Minibinder design against MraZ

The target is the division/cell wall cluster transcriptional repressor MraZ from Algiphilus.

Target sequence: MFTGEHPLNVDDKGRLAVPARFRQQLADSHGLQLYITIVTLDDNPRLEIYPAPVFRDIAEQIQQMEDRDLAEALKLGFVGRAVETEIDRQGRIVLPPLLRRDAGIGNRAMLVGQITRFDVWDQPAYEATRVGADQLANALKQIRR

Starting binder sequence: MSKERGLEVLEELREEFREAGASDEADKVIDKAEEALKKMSPNPQIIKIYVSVVYGELLRLLQ

Predicted structure:
């Protein structure tokens, strides 16, 4: 499972180094094939990076939806934005230039583990909207029985 | 994302895009999205993805 906040630099070629623990977990489970797409839930878009089998499961769920208009919207807006990639021999991934631009990711990125996937944010943007102690305390109360 | 949280986010987006000058079209997009979300099965990942797709649709209205 992917966890933690990992501040990283994006190099001259648009690449970032995937943390060694994440690479190990991918190699031991789903392999090194990934899908990268963009998600916007507020004015801070991010990239979501999925192991290929995890992404394929989501895509299959969308394909099997009974509401055809809804399924089409999700395919165009989420699946159609996705780019297939692979971790290279140096342990890095290339952020697709258009997705990186649309996510506003500069030279300083924050890679965030999200259990079954990991996300990439522009680090300054992430830190400006980062969940504070009060917000975390409230979220933990919601999980408690 | 729960359905309840998704509906809250959609209302927040409605107000943001009304203030940005896209009120008539934003209302239409949000009304349709809320109707779809209420009838959608409560899959948190699909709900999140849908809200993100709706947000992208709204952003195009400002282009």
């Amino acid at each position: 499972m992917f966890t933690g906040e990992h501040p990283l630099n994006v190099d001259d070629k648009g690449r970032l180094a995937v943390p060694a623990r994440f690479r190990q977990q991918l190699a031991d489970s789903h392999g090194l094939q990934l899908y990268i797409t963009i998600v916007t839930l507020d004015d801070n878009p991010r990239l979501e990076i999925y192991p290929a089998p995890v992404f394929r499961d989501i895509a299959e769920q969308i394909q099997q939806m009974e509401d055809r208009d809804l399924a089409e919207a999700l395919k165009l807006g989420f699946v159609g934005r996705a780019v297939e990639t692979e971790i290279d021999r140096q342990g890095r991934i290339v952020l697709p230039p258009l997705l990186r631009r649309d996510a506003g990711i500069g030279n300083r990125a924050m890679l965030v583990g999200q259990i079954t996937r990991f996300d990439v944010w522009d680090q300054p943007a992430y830190e400006a909207t980062r969940v504070g102690a009060d917000q975390l305390a409230n979220a933990l109360k919601q999980i408690r029985r | 994302m729960s359905k309840e949280r998704g509906l809250e986010v959609l209302e927040e987006l409605r107000e943001e895009f009304r203030e940005a000058g896209a009120s008539d079209e934003a209302d239409k997009v949000i009304d349709k999205a809320e109707e779809a979300l209420k009838k959608m099965s409560p899959n948190p990942q699909i709900i999140k993805i849908y809200v993100s797709v709706v947000y992208g649709e709204l952003l195009r209205l400002l282009q």

All structures and outcomes described here are computed predictions, and none has been measured in an experiment.

Design 1. A36K replaces an alanine in the binder's second helix that has no consistent contact with the target. Predicted binding is stronger than for the starting binder, making this the best design so far. K36 lies against target D67 and forms a salt bridge with it, while binder I46 loses contact with target M65. The new charge pair probably accounts for the gain.

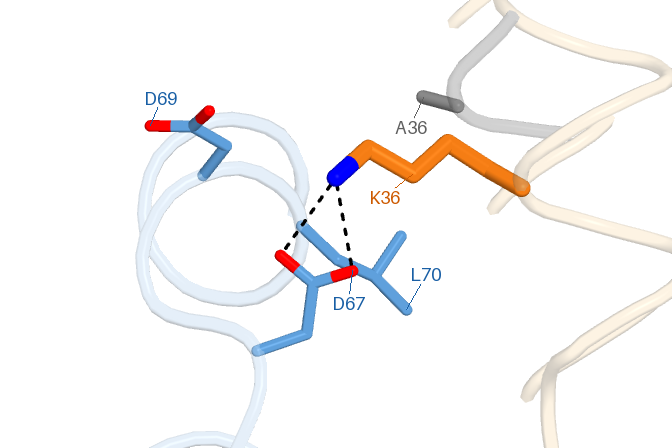
A36K near target D67, D69 and L70, with the old side chain in gray, the new one in orange and target residues in blue. Throughout, dashed lines are the polar contacts of just the one model drawn; only those that persist from model to model count as bonds in the text.

Design 2. K48R changes a third-helix lysine that rests on target L41 and forms a salt bridge with target E48, close to the target's positive R46 and R117. The replacement is computed to be favorable and is carried forward. R48 keeps the L41 contact and the salt bridge, and is no longer close to R46. Among other shifts, binder Y55 gains a hydrogen bond to target D43, and binder Q45 loses one to target Y50. Arginine's broader charged group may pair better with E48, though the contacts do not single out a cause.

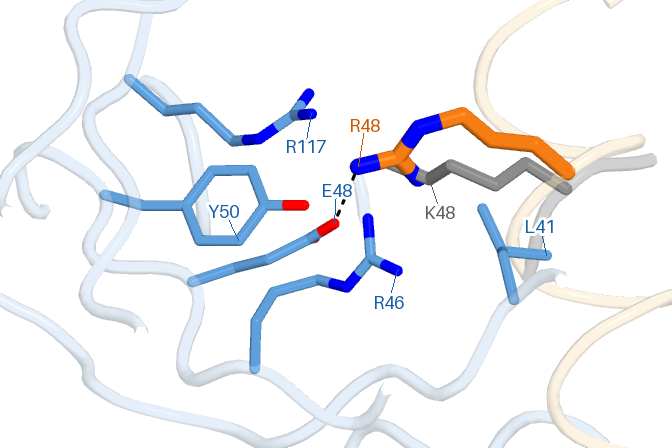
K48R with target L41, R46, E48, Y50 and R117.

Design 3. Binder N43, in the loop before the third helix, hydrogen-bonds to target Q61. With N43K, predicted binding is weaker, so asparagine stays. The lysine only grazes Q61, which suggests that a short amide suits this partner better than a long, charged side chain.

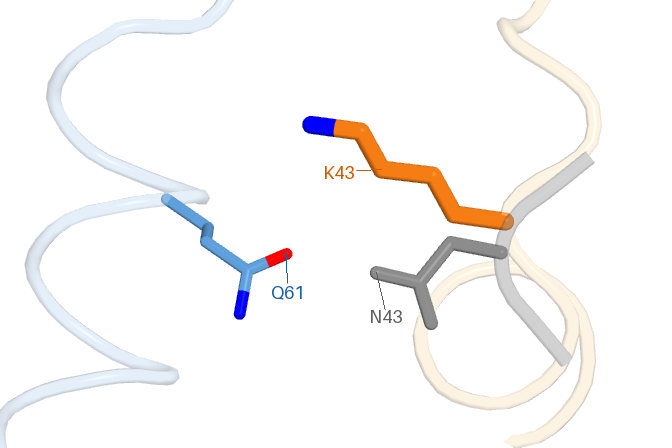
N43K beside target Q61.

Design 4. Y55W enlarges a third-helix ring that touches target T40 and D43 and hydrogen-bonds to the latter. It is computed to be unfavorable and is dropped. W55 spreads across target T40, L41, D42 and D43 without that hydrogen bond, and binder V53 loses contact with target L74. Despite covering more surface, the larger ring may fit less well than tyrosine.

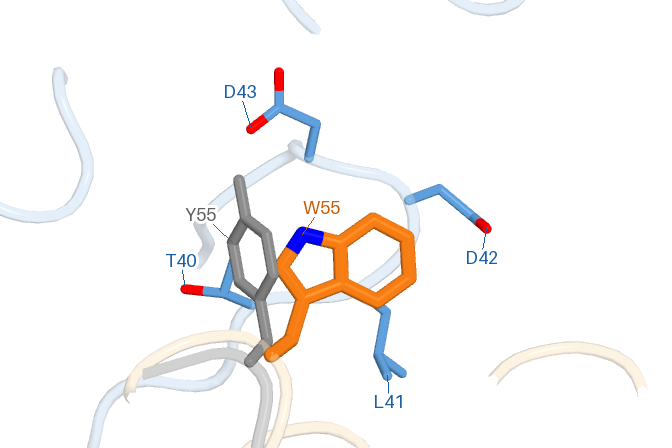
Y55W with target T40, L41, D42 and D43.

Design 5. In the third helix, Y50R replaces a binder tyrosine that lies against target L70 and L74. Predicted binding is much weaker, and the tyrosine is retained. The binder can no longer be placed reliably on the target, so there are no new contacts to interpret. A charged group is probably a poor substitute for an aromatic ring over these leucines.

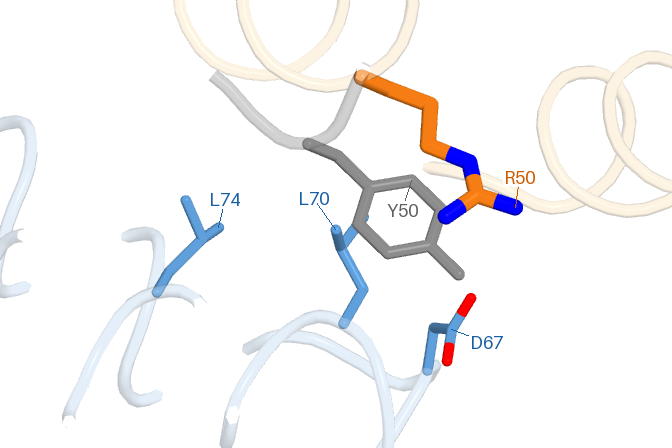
Binder Y50R with target D67, L70 and L74.

Design 6. V9S puts a small polar residue in place of a first-helix valine with no lasting target contact. This is computed to be favorable, and it joins A36K/K48R in the best design so far. S9 makes no lasting contact either. Elsewhere, binder R48 is now near target R46, and binder Y55 loses its hydrogen bond to target D43. These contacts do not explain the gain.

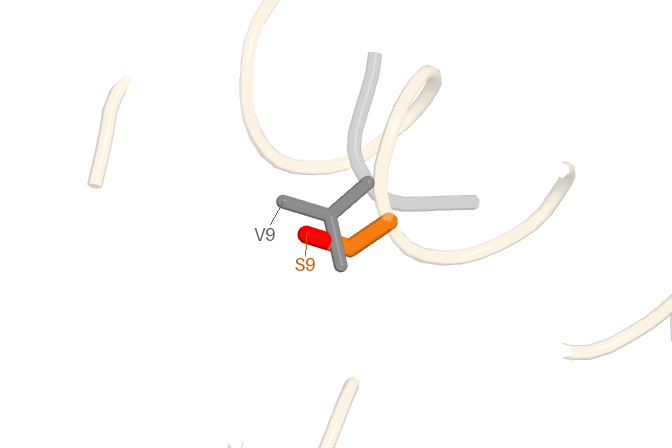
V9S, with no target residue near enough to be drawn.

Design 7. E12R reverses the charge of a first-helix glutamate that sits near the similarly negative target D42. Predicted binding is about the same, and the replacement is not adopted. R12 does form a salt bridge with D42, but the pair may be too exposed to water to contribute much.

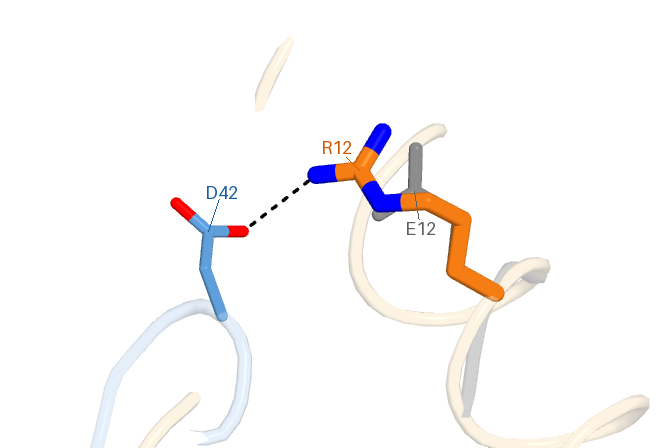
E12R beside target D42.

Design 8. Binder E4, early in the first helix, has no regular contact with the target. E4P is computed to be strongly unfavorable and is discarded. P4 has no regular contact either, and binder Y55 regains its hydrogen bond to target D43, so the interface offers no explanation. Proline lacks a backbone NH and restricts the chain, and it may disturb the binder's own helix.

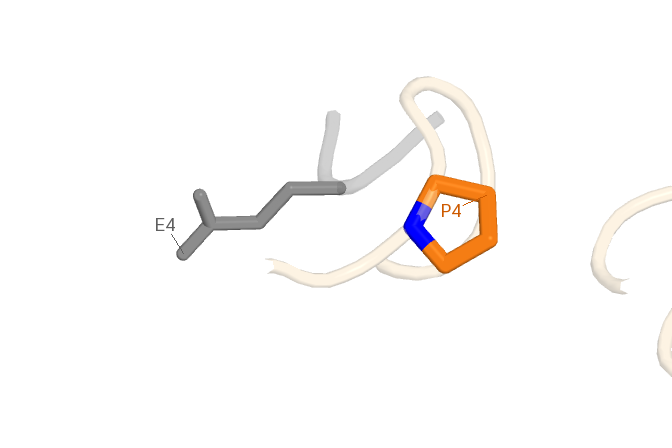
E4P, with the old binder laid onto the new pose and no target residue close enough to show.

Design 9. E34I swaps a second-helix glutamate that does not steadily touch the target for a branched hydrophobic residue. The result is computed to be roughly neutral, and E34 stays. Isoleucine finds no partner on the target, which is probably why such different chemistry matters so little.

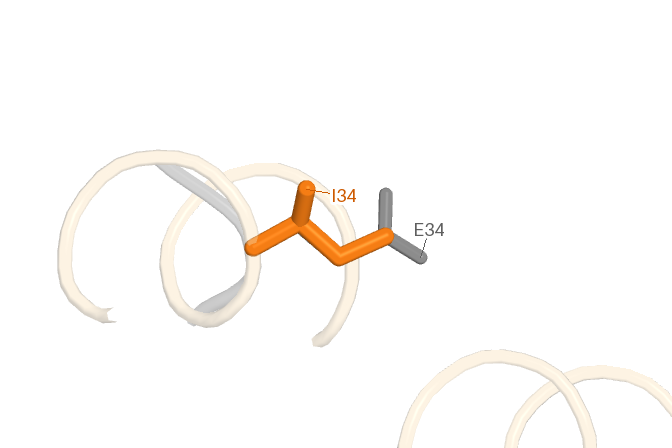
E34I, with no target residue within drawing range.

Design 10. E57Q removes the charge from a third-helix residue that just brushes target A73. Predicted binding is essentially unchanged, so the best design so far stands. Q57 makes the same glancing contact, suggesting that charge is unimportant here.

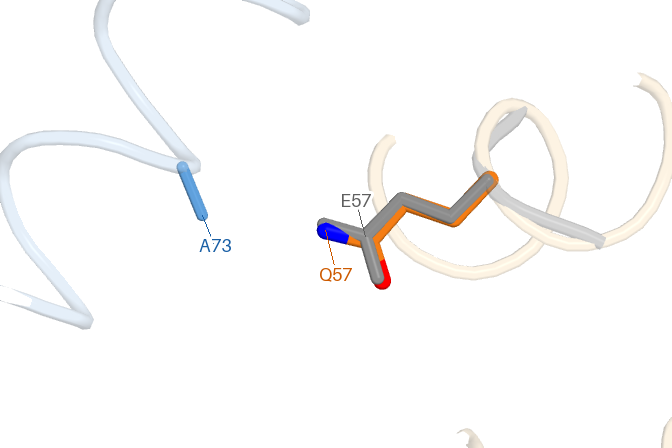
E57Q beside target A73.

Design 11. R48L replaces the binder arginine that touches target L41 and pairs with target E48, near target R46 and R117. Predicted binding is far weaker, and arginine is kept. L48 still touches L41 and brings no positive charge near the target's arginines, but the salt bridge is gone, as is the contact between binder V53 and target L74. Pairing with E48 appears to be worth much more than relief from the nearby like charges.

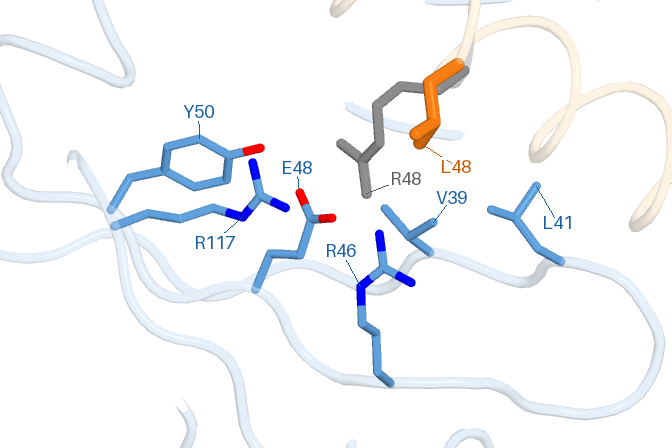
R48L with target V39, L41, R46, E48, Y50 and R117.

Design 12. Binder V53, in the third helix, nestles against A73, L74 and G77 on a target helix. V53K is computed to be highly unfavorable and is not taken forward. No dependable bound arrangement emerges. The likely difficulty is fitting a long, charged side chain into a tight nonpolar site.

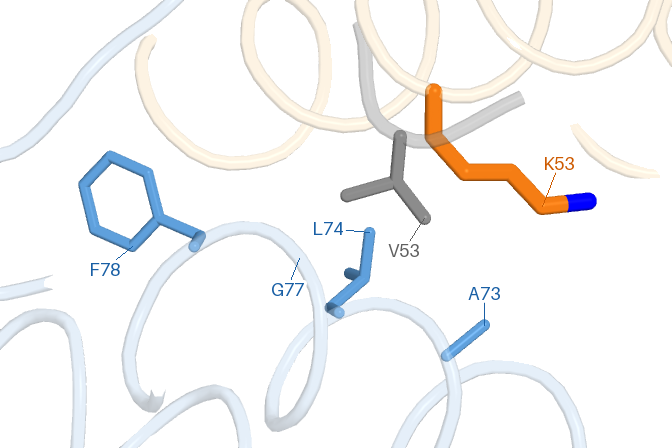
V53K with target A73, L74, G77 and F78.

Design 13. E12Q neutralizes the binder glutamate near target D42. There is no appreciable change in predicted binding, and E12 remains. Q12 only skims D42. Since negative, positive and neutral residues fare alike, this position seems to contribute little.

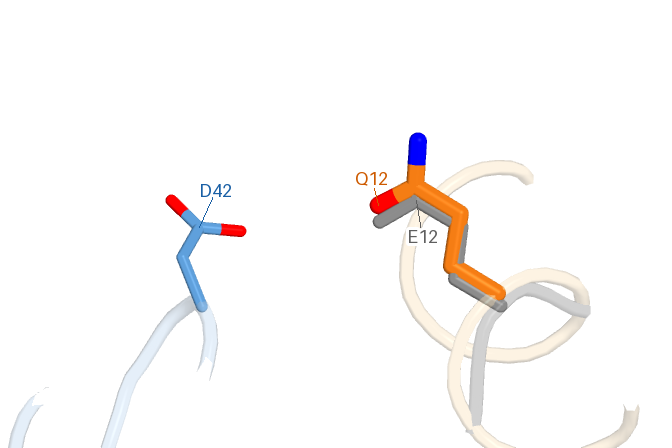
E12Q beside target D42.

Design 14. V53L lengthens the binder side chain that meets target A73, L74 and G77 while keeping it hydrophobic. Predicted binding is much weaker, so valine stays. L53 touches the same residues, binder I46 gains contacts with target I62 and M65, and binder R48 gains a hydrogen bond to target Y50. The contacts alone do not account for the loss. Taken with V53K, it suggests a size limit: the small A73 and G77 let the helices approach closely, and a longer side chain may alter how they sit together.

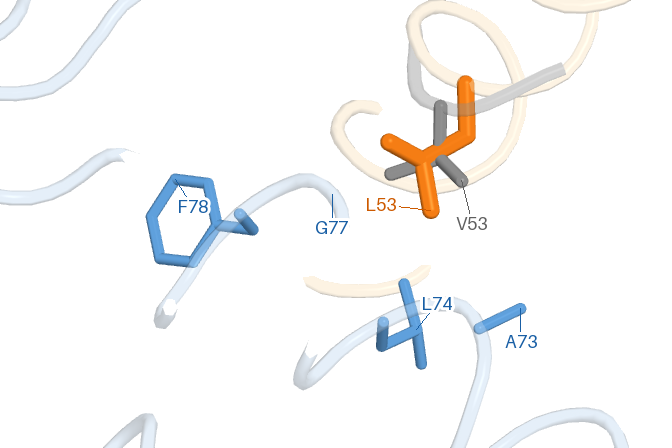
V53L with target A73, L74, G77 and F78.

Design 15. K36D reverses the charge of the binder lysine that lies against target D67 and forms a salt bridge with it. The replacement is computed to be unfavorable, and K36 is retained. D36 puts a negative charge beside D67, and a new salt bridge between binder R5 and target D42 does not make up the difference. Lysine's advantage over both alanine and aspartate points to a useful charge pair.

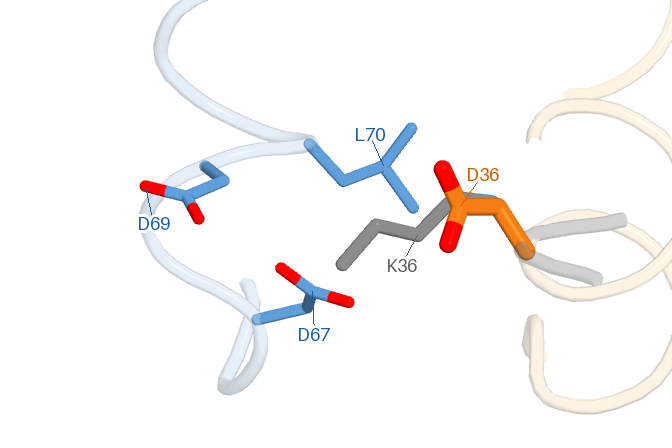
K36D near target D67, D69 and L70.

Design 16. Y55L removes the aromatic ring from a binder residue that, in the best design so far, rests on target T40. Predicted binding is weaker, and the replacement is set aside. L55 still touches T40, so the contacts leave the cause open. With tryptophan also behind tyrosine, the site may prefer the shape or polar tip of the tyrosine ring.

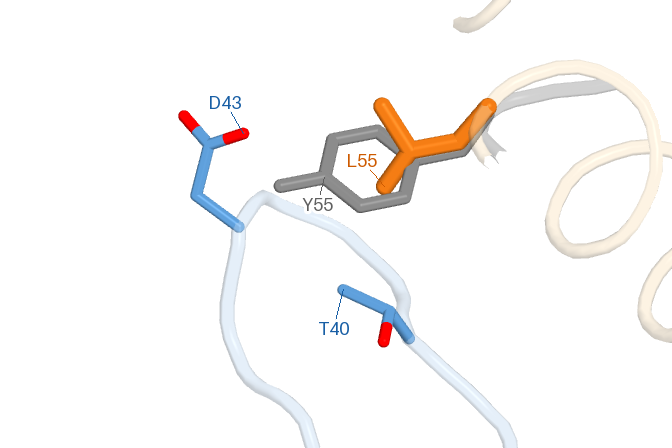
Y55L with target T40 and D43.

Design 17. R48D places a short acidic residue where the binder's arginine touches target L41 and pairs with target E48, beside target R46 and R117. It is computed to be strongly unfavorable, and R48 stays. D48 keeps the L41 contact but loses the salt bridge, and gains elsewhere, including a pairing of binder R5 with target D42, do not compensate. As with leucine, the likely cost is having no long, positive side chain to reach E48.

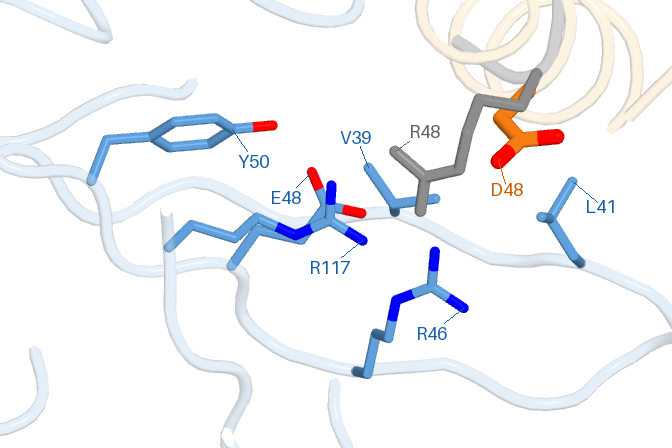
R48D with target V39, L41, R46, E48, Y50 and R117.

The best design overall is design 6, which carries V9S/A36K/K48R. Its predicted binding is much stronger than that of the starting binder, and its interface is modelled with confidence.

Final binder sequence: MSKERGLESLEELREEFREAGASDEADKVIDKAEEKLKKMSPNPQIIRIYVSVVYGELLRLLQ

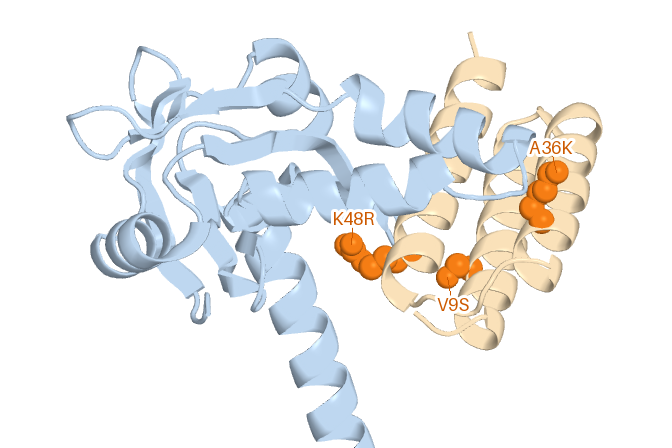
The whole final complex, with the target in pale blue, the binder in pale orange and the side chains that differ from the start as orange spheres.

The predictions favor a binder whose third helix carries the interface with closely fitted side chains. They prefer a compact valine at position 53 against target A73, L74 and G77, an aromatic tyrosine at 50 over target L70 and L74, and tyrosine at 55 beside target T40. On the same helix, Q45, I49 and V51 meet target I58, F78 and L41 respectively, while binder S52 touches target V39 and hydrogen-bonds to the backbone of target T40. These supporting positions, like binder M40 on target L70, are untested.

Around this core, the predictions favor specific polar partners: arginine at binder position 48 for target E48, lysine at 36 for target D67, and asparagine at 43 for target Q61. Serine at 9 is also favored, for no reason evident in the contacts, while the replacements tried at binder positions 12, 34 and 57 make little difference.

The largest predicted penalties come from lengthening binder residue 53, putting arginine at 50, giving up the positive side chain at 48, or placing proline at 4. An acid at 36, lysine at 43, and tryptophan or leucine at 55 are also disfavored. A new salt bridge or a broader contact does not by itself mean stronger predicted binding.